The surface that the binder covers is mostly β-strand, with neighbouring loops, and it is rich in basic side chains broken up by small hydrophobic patches. It belongs to a CHRD domain-containing protein from the PVC group of bacteria, and the binder is a 73-residue minibinder. All structures, rankings and binding effects described here are computed; none has been measured.

Target sequence: MAFVNNRRRPAARQFLRAGLGFLALLVSGTVACAQSATSAPANKYVPQAHFVDVQRSFVPSGTAAVPGAGVRAFQDPEPEAGGTERFELRWYANPPGLPPGVVLLLETIQERSATIKNHVLRSDRKSEGHVRSVIEITPEQIRQAGRILKWRARIVWRGRLLATRTCPDWDG
Starting binder: MSEDDEDELDLNYPASNPEERNAVIVDVAVFMIRQGSPNEDPAYRILRDLLRSGRIKNLEGYGLSPEIEARLQ

A model of the two together, with the target as the first chain:
């Protein structure tokens, strides 16, 4: 996998960062003549990944049962009683793998909040092949703003989007 | 200060050492800028603050466009 690096080498780019890689550099044939491994290796290896599956589950708070109310711990609790929204993200890191620093970003919209909330998990080691990651939204957050209405999962590396998987109705 | 940055990006990220927290913030901020997110303006402000304060050394390896680099001044 190669990063797409359409940005110039620091030295050449900085001296000619007046942009255009600078066209003057390109025109002078500096890139063509001297820089085989030049400032424009536009198709350098880019890390690749994709989602295999996103499974969502709700784990009720175990102590939410109230004896006097007839509520049992295994009953499906109301959002105000609390619980964990659990997102199991199964994804695949293409060979030769992703360096440390992969960010899994889960964007959510809750029943009582129109604001997109960003839940993040960052890898501190290389990822290769099949990976399972879990993002959990706390009972407190669920109690405050409700269940997850919409979600969109993203795989990000160094600010670059590698993959997206959305719930069916993310756009409407 | 980092906690304020997380709030401005609506981030929910477990506490960690300051360097890891800053790395997450940088990755997310750059991503938001590239996507044209509504959080783009806070993302630029946060990156500038991190660079000017020395909490991050630079953004090498992110491959930022000249337009983005100019706005980080």
């Amino acid at each position: 996998m190669a990063f797409v690096n359409n940005r110039r080498r620091p030295a050449a780019r900085q001296f000619l960062r007046a942009g255009l890689g600078f066209l003057a550099l390109l025109v002078s044939g500096t890139v063509a003549c001297a820089q085989s491994a030049t400032s424009a290796p536009a198709n350098k290896y880019v890390p690749q990944a994709h989602f295999v599956d996103v499974q969502r589950s709700f784990v009720p708070s175990g102590t939410a049962a109230v004896p006097g109310a007839g509520v049992r711990a295994f009953q499906d609790p109301e959002p105000e009683a609390g619980g964990t929204e659990r997102f199991e993200l199964r994804w695949y890191a293409n060979p030769p793998g992703l360096p440390p620093g992969v960010v899994l970003l889960l964007e959510t919209i809750q029943e009582r909040s129109a604001t997109i909330k960003n839940h993040v998990l960052r890898s501190d080691r290389k990822s290769e092949g099949h990976v399972r990651s879990v993002i959990e939204i706390t009972p407190e957050q669920i109690r405050q703003a409700g269940r997850i209405l919409k979600w969109r999962a993203r795989i990000v590396w160094r600010g670059r989007l590698l993959a997206t998987r959305t719930c069916p109705d993310w756009d409407g | 200060m980092s906690e304020d940055d997380e709030d401005e990006l609506d981030l929910n990220y477990p506490a960690s050492n300051p360097e890891e927290r800053n790395a997450v913030i940088v990755d997310v901020a750059v991503f938001m800028i590239r996507q044209g997110s509504p959080n783009e303006d806070p993302a630029y402000r946060i990156l500038r603050d991190l660079l000017r304060s020395g909490r991050i050394k630079n953004l090498e390896g992110y491959g930022l466009s000249p337009e983005i680099e100019a706005r980080l001044q």

In the starting model, two parts of the binder do most of the work. The segment Leu9 to Tyr13 runs along target residues Asn118 to Arg122, largely through backbone hydrogen bonds. Helix 2 places Val24, Asp27, Val30, Phe31 and Arg34 over the target's strands and the Arg158–Leu161 stretch, where Tyr62 also sits. This design is the first reference, and each trial is compared with the best design so far.

The first trial combines Leu11Lys + Pro66Ile. Leu11, in the loop after helix 1, lightly contacts target Asn118 and Val120, while Pro66, in helix 4, has no steady target contact. The double mutant ranks far worse, and the reference stands. Lys11 loses the light contact, the pose shifts, and backbone hydrogen bonds from Leu9, Asp10 and Asn12 to Asn118 disappear. A charged side chain probably suits this spot near Val120 poorly, though the pair does not separate the two replacements.

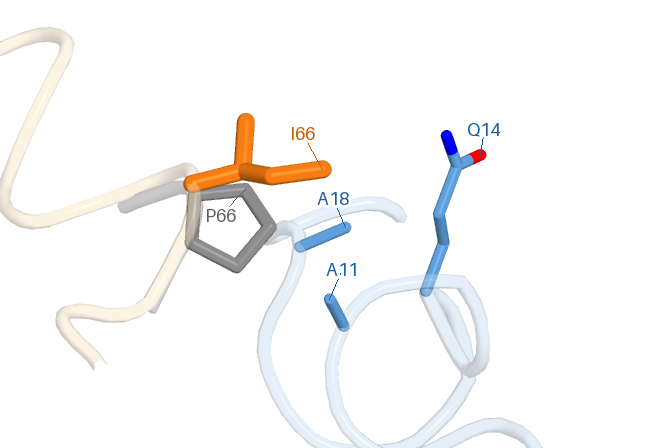
Binder Pro66Ile near target Ala11, Gln14 and Ala18, with the old side chain gray, the new one orange, target residues blue, and the old binder laid onto the new pose. The close-ups each come from a single predicted structure, whose polar contacts are dashed; the description keeps to bonds found in a majority of the models.

The next trial is Leu64Phe, in a loop near Tyr62; Leu64 itself has no steady target contact. The variant ranks worse and is not kept. Phe64 does not reach the target either, but Arg34 loses its hydrogen bond to the backbone of Gly159 and its contact with Arg160, and the Tyr62 backbone no longer bonds to Arg160. The bulkier ring may disturb its neighbours.

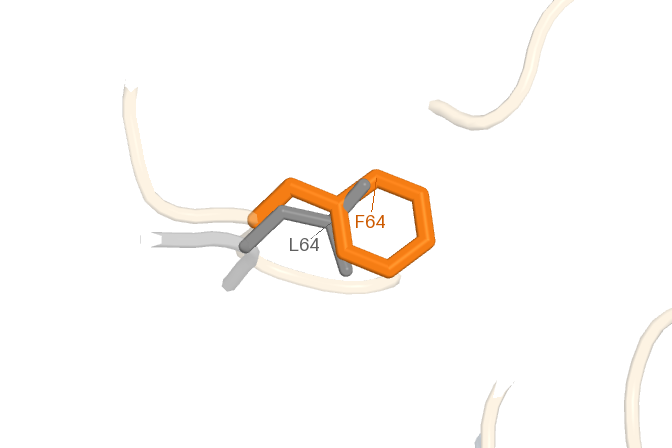
Binder Leu64Phe, with no target residue close enough to be drawn.

Asp27Trp + Phe31Val changes two helix 2 positions that face the target. Asp27 rests against Val103, and Phe31 fills a pocket lined by Leu105, Arg154, Val156, Gly159 and Leu161. Together the replacements rank far worse, so the reference is unchanged. The model does not place the new side chains reliably, so their contacts cannot be read. Valine is much smaller than phenylalanine and would be expected to fill that pocket less well, but the share owed to Trp27 is unknown.

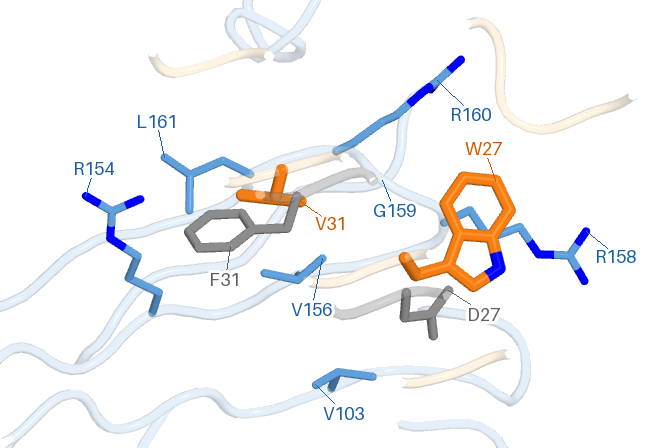
Binder Phe31Val and Asp27Trp near target Val103, Arg154, Val156, Arg158, Gly159, Arg160 and Leu161.

Ala23Leu + Leu64Trp pairs a helix 2 residue that touches Arg122 with the loop position already seen to lack target contact. This pair ranks worse, and neither replacement is carried forward. Leu23 still touches Arg122 and Trp64 touches nothing on the target. Asp27 gains hydrogen bonds to the backbone of Arg158 and Gly159, yet Arg34 moves from Arg160 to Gly159 and the Tyr62 backbone loses its bond to Arg160. These mixed changes do not settle which replacement is responsible.

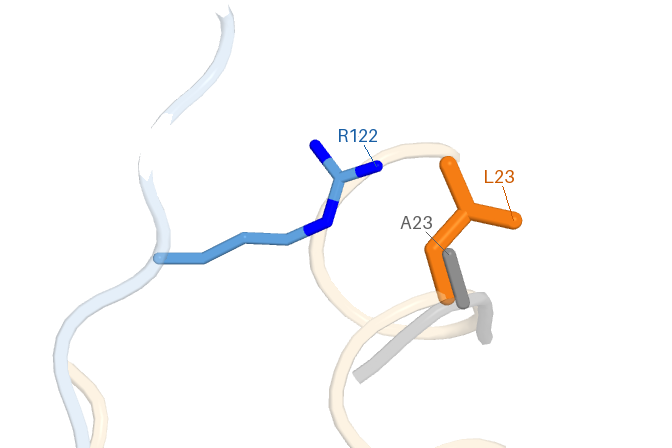
Binder Ala23Leu near target Arg122.

Tyr13Ala is a single replacement in the loop before helix 2, where Tyr13 lies against Val120 and Arg122. Without the ring, the design ranks worse than the reference, which stays in place. Ala13 keeps only a slight contact with Val120, and contacts from Arg34 and Tyr62 to Arg160 are lost as well. The likeliest reason is the loss of a large aromatic surface.

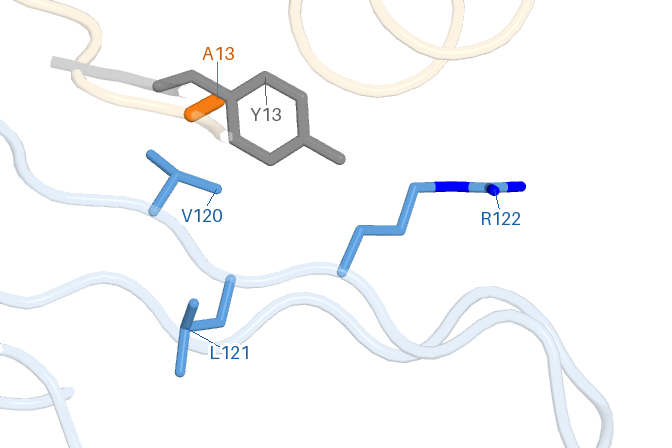
Binder Tyr13Ala near target Val120, Leu121 and Arg122.

At the neighbouring position, the trial is Asn12Gln. Asn12 pairs backbone to backbone with Asn118 and Val120, and also touches and hydrogen-bonds His119. The longer amide ranks about level with the reference and is not adopted. Gln12 keeps the backbone pairing and the contact with His119, but its hydrogen bond now goes to Gln141. One polar contact seems to replace another, which fits the unchanged ranking.

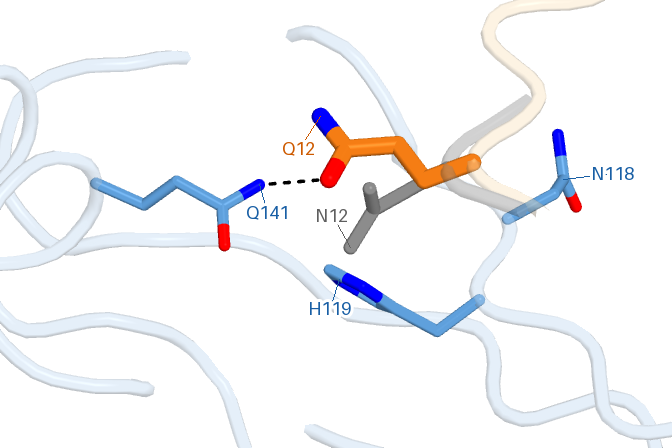
Binder Asn12Gln near target Asn118, His119 and Gln141.

Leu9Asn tests the end of helix 1, where the backbone of Leu9 hydrogen-bonds to Asn118 and the side chain has no listed contact. The result ranks far worse, leaving the reference as it was. Asn9 has no steady target contact and the whole pose is different. The lost contact alone hardly explains so large a drop; a hydrophobic residue may be needed here to hold the binder's own fold.

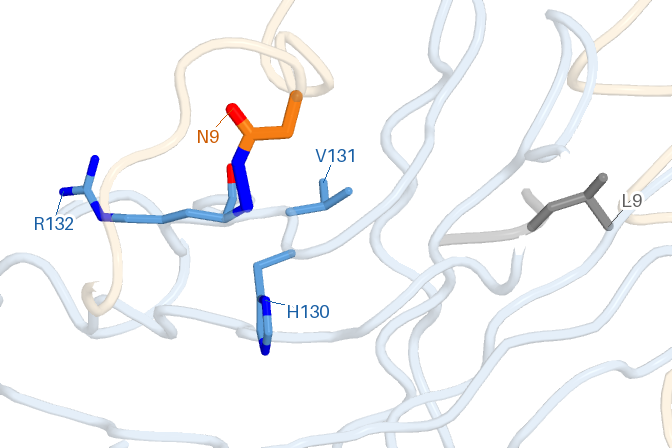
Binder Leu9Asn near target His130, Val131 and Arg132, with the old binder laid onto the new pose.

Leu11Lys + Asn12Tyr returns to the loop, replacing the light contact of Leu11 and the polar, backbone-paired Asn12. The combination ranks far worse and is dropped. Tyr12 touches Asn118 and His119 but loses the backbone pairing, Lys11 has no steady contact, and the pose shifts. Lysine at position 11 again accompanies a large loss, although Tyr12 could contribute.

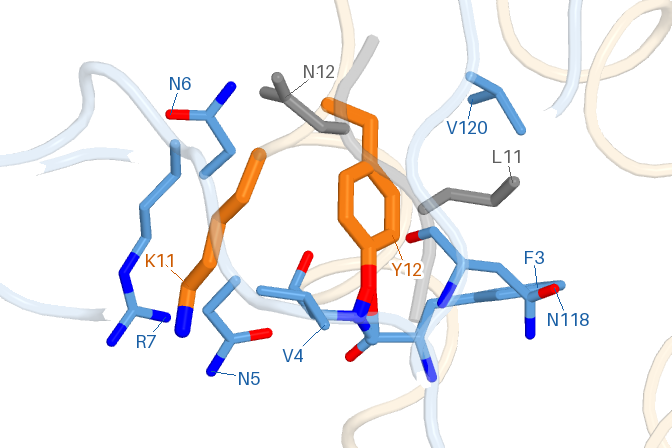
Binder Asn12Tyr and Leu11Lys near target Phe3, Val4, Asn5, Asn6, Arg7, Asn118 and Val120, with the old binder laid onto the new pose.

Val30Leu changes a helix 2 residue that rests on Gly159. The new design ranks better and becomes the reference, so Leu30 is carried forward. Leu30 still covers Gly159, while Asp27 now touches Arg158 and hydrogen-bonds to the backbone of Gly159. The slightly larger hydrophobic side chain probably covers this small glycine surface better.

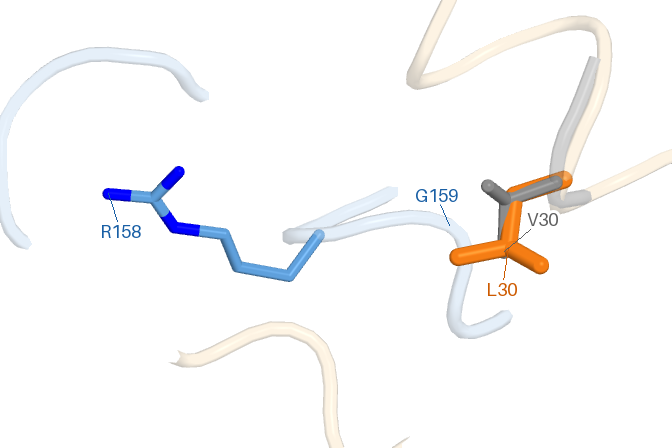
Binder Val30Leu near target Arg158 and Gly159.

Leu11Arg + Tyr13His + Glu20Asp is built on that design. Leu11 lightly contacts Asn118 and Val120, Tyr13 lies on Val120, and Glu20, in helix 2, comes just within reach of Arg122. The triple mutant ranks far worse, and the Leu30 design remains the reference. Asp20 forms a salt bridge with Arg122, but His13 has no steady contact, Arg11 only grazes Leu121, and the pose is different. The new charge pair evidently does not offset the other changes, whose shares cannot be separated.

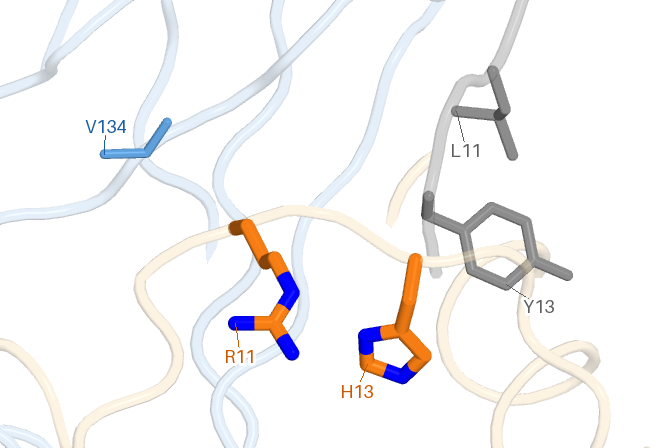
Binder Tyr13His and Leu11Arg near target Val134, with the old binder laid onto the new pose.

Leu9Tyr + Tyr62Phe joins the helix 1 position to the loop residue that lies against Arg158. It ranks far worse and is set aside. Phe62 keeps the contact with Arg158, whereas Tyr9 has no steady contact, the pose shifts, and Asp10 loses both Lys117 and its backbone pairing with Asn118. The damage appears at the Leu9 end, which suggests, without proving, that Tyr9 matters more.

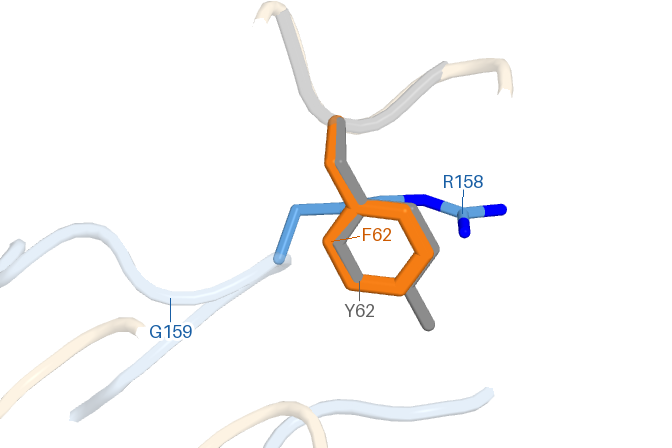
Binder Tyr62Phe near target Arg158 and Gly159, with the old binder laid onto the new pose.

Leu11Ile + Asn12Ile keeps position 11 hydrophobic and makes position 12 so, giving up the hydrogen bond from Asn12 to His119. This pair ranks better, and both replacements enter the reference. Ile11 keeps its light contacts; Ile12 keeps the backbone pairing with Asn118 and Val120 and lies against Lys117 and His119, while Asp10 gains contact with Thr115. Added hydrophobic contact at position 12 is a plausible reason, though the two replacements are not tested apart.

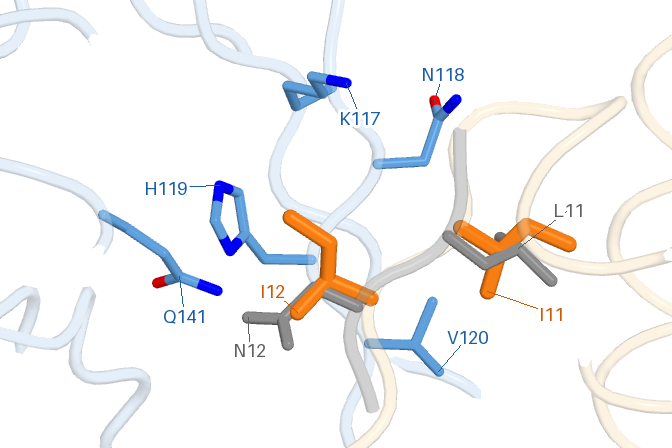
Binder Asn12Ile and Leu11Ile near target Lys117, Asn118, His119, Val120 and Gln141.

Met1Ser + Asp7Ala + Ser16Lys alters three binder residues near the N-terminus, none with a steady target contact. The design carrying them ranks better and becomes the new reference. Lys16 forms a salt bridge with Asp124, while Ser1 and Ala7 still touch nothing. Opposite charges make Lys16 the most visible candidate for the gain, but the trial does not isolate it.

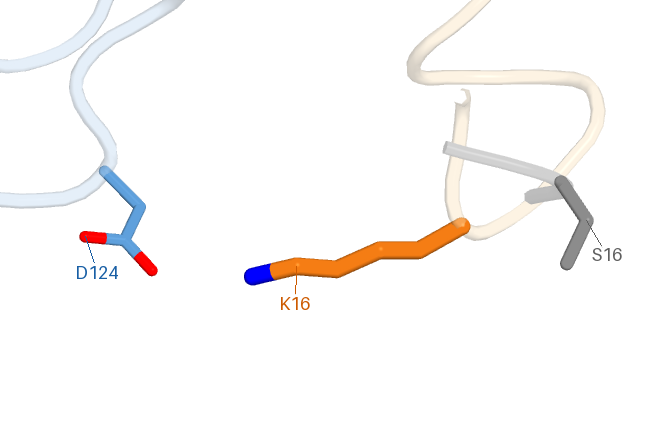
Binder Ser16Lys near target Asp124.

Leu9Phe + Gly63Leu tries another aromatic residue at position 9, along with a larger side chain at Gly63, which lightly contacts Arg160. It ranks far worse, and the reference holds. Leu63 gains fuller contact with Arg160, yet Phe9 has no steady contact, the pose shifts, and contacts from Asp10 to Thr115 and from Leu30 to Gly159 vanish. Phe9 may be too bulky for leucine's place, but Leu63 is not cleared.

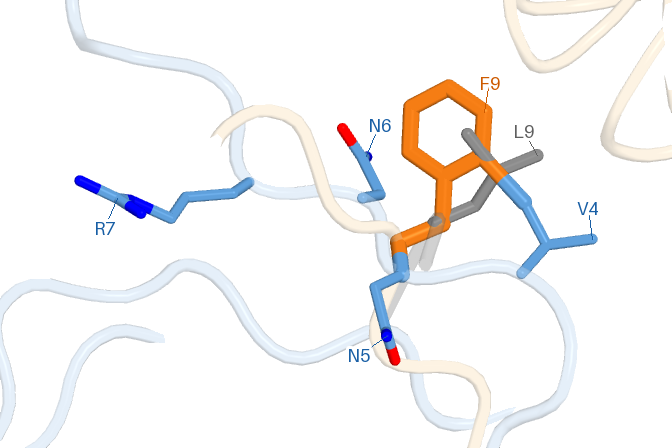
Binder Leu9Phe near target Val4, Asn5, Asn6 and Arg7.

Ile12Met + Leu30Lys + Arg34Lys touches three contact positions: Ile12 against Lys117 and His119, Leu30 on Gly159, and Arg34, whose side chain hydrogen-bonds to the backbone of Arg158 and Gly159. The triple mutant ranks far worse and is rejected. Its side chains are not placed reliably, so no new contacts can be read. Lys30 would put a positive charge beside a basic stretch, a likely problem, but the three effects remain entangled.

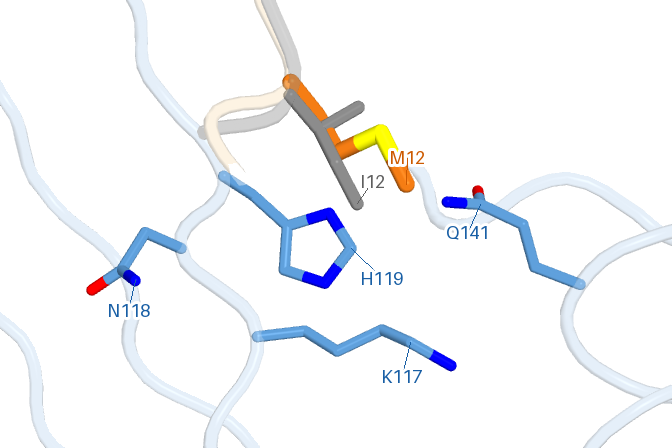
Binder Ile12Met near target Lys117, Asn118, His119 and Gln141.

The best design overall is therefore the reference carrying Val30Leu, Leu11Ile + Asn12Ile, and Met1Ser + Asp7Ala + Ser16Lys. It ranks far better than the starting binder, and its interface is predicted with confidence.

Best design: SSEDDEAELDIIYPAKNPEERNAVIVDVALFMIRQGSPNEDPAYRILRDLLRSGRIKNLEGYGLSPEIEARLQ

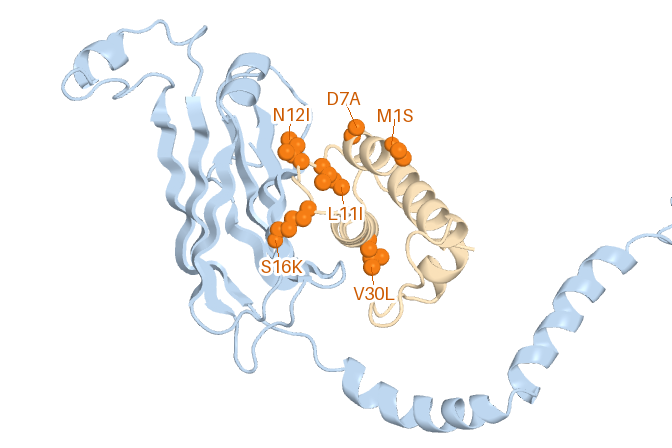
The whole complex, target pale blue and binder pale orange, with side chains that differ from the starting design as orange spheres.

Taken together, the predictions favor a binder that grips this target at two places. Along Asn118 to Arg122, they favor a loop that keeps its backbone pairing, with hydrophobic side chains at positions 11 and 12 and an aromatic Tyr13 over Val120 and Arg122. Lysine or arginine at position 11 appears only in designs that rank far worse, always alongside other replacements. Leu9 is best left alone: asparagine by itself is very costly, and tyrosine and phenylalanine fare no better in combinations. Over the strands and the Arg158–Leu161 stretch, helix 2 is favored with a hydrophobic Leu30 on Gly159, Phe31 in its pocket, and Arg34 bonded to the backbone, though the evidence for Phe31 and Arg34 comes only from combined replacements. Because the surface is largely basic, added positive charge is best reserved for places with an acidic partner, as with Lys16 beside Asp124. Large aromatic residues at position 64 are also best avoided: phenylalanine alone ranks worse even though the position never touches the target.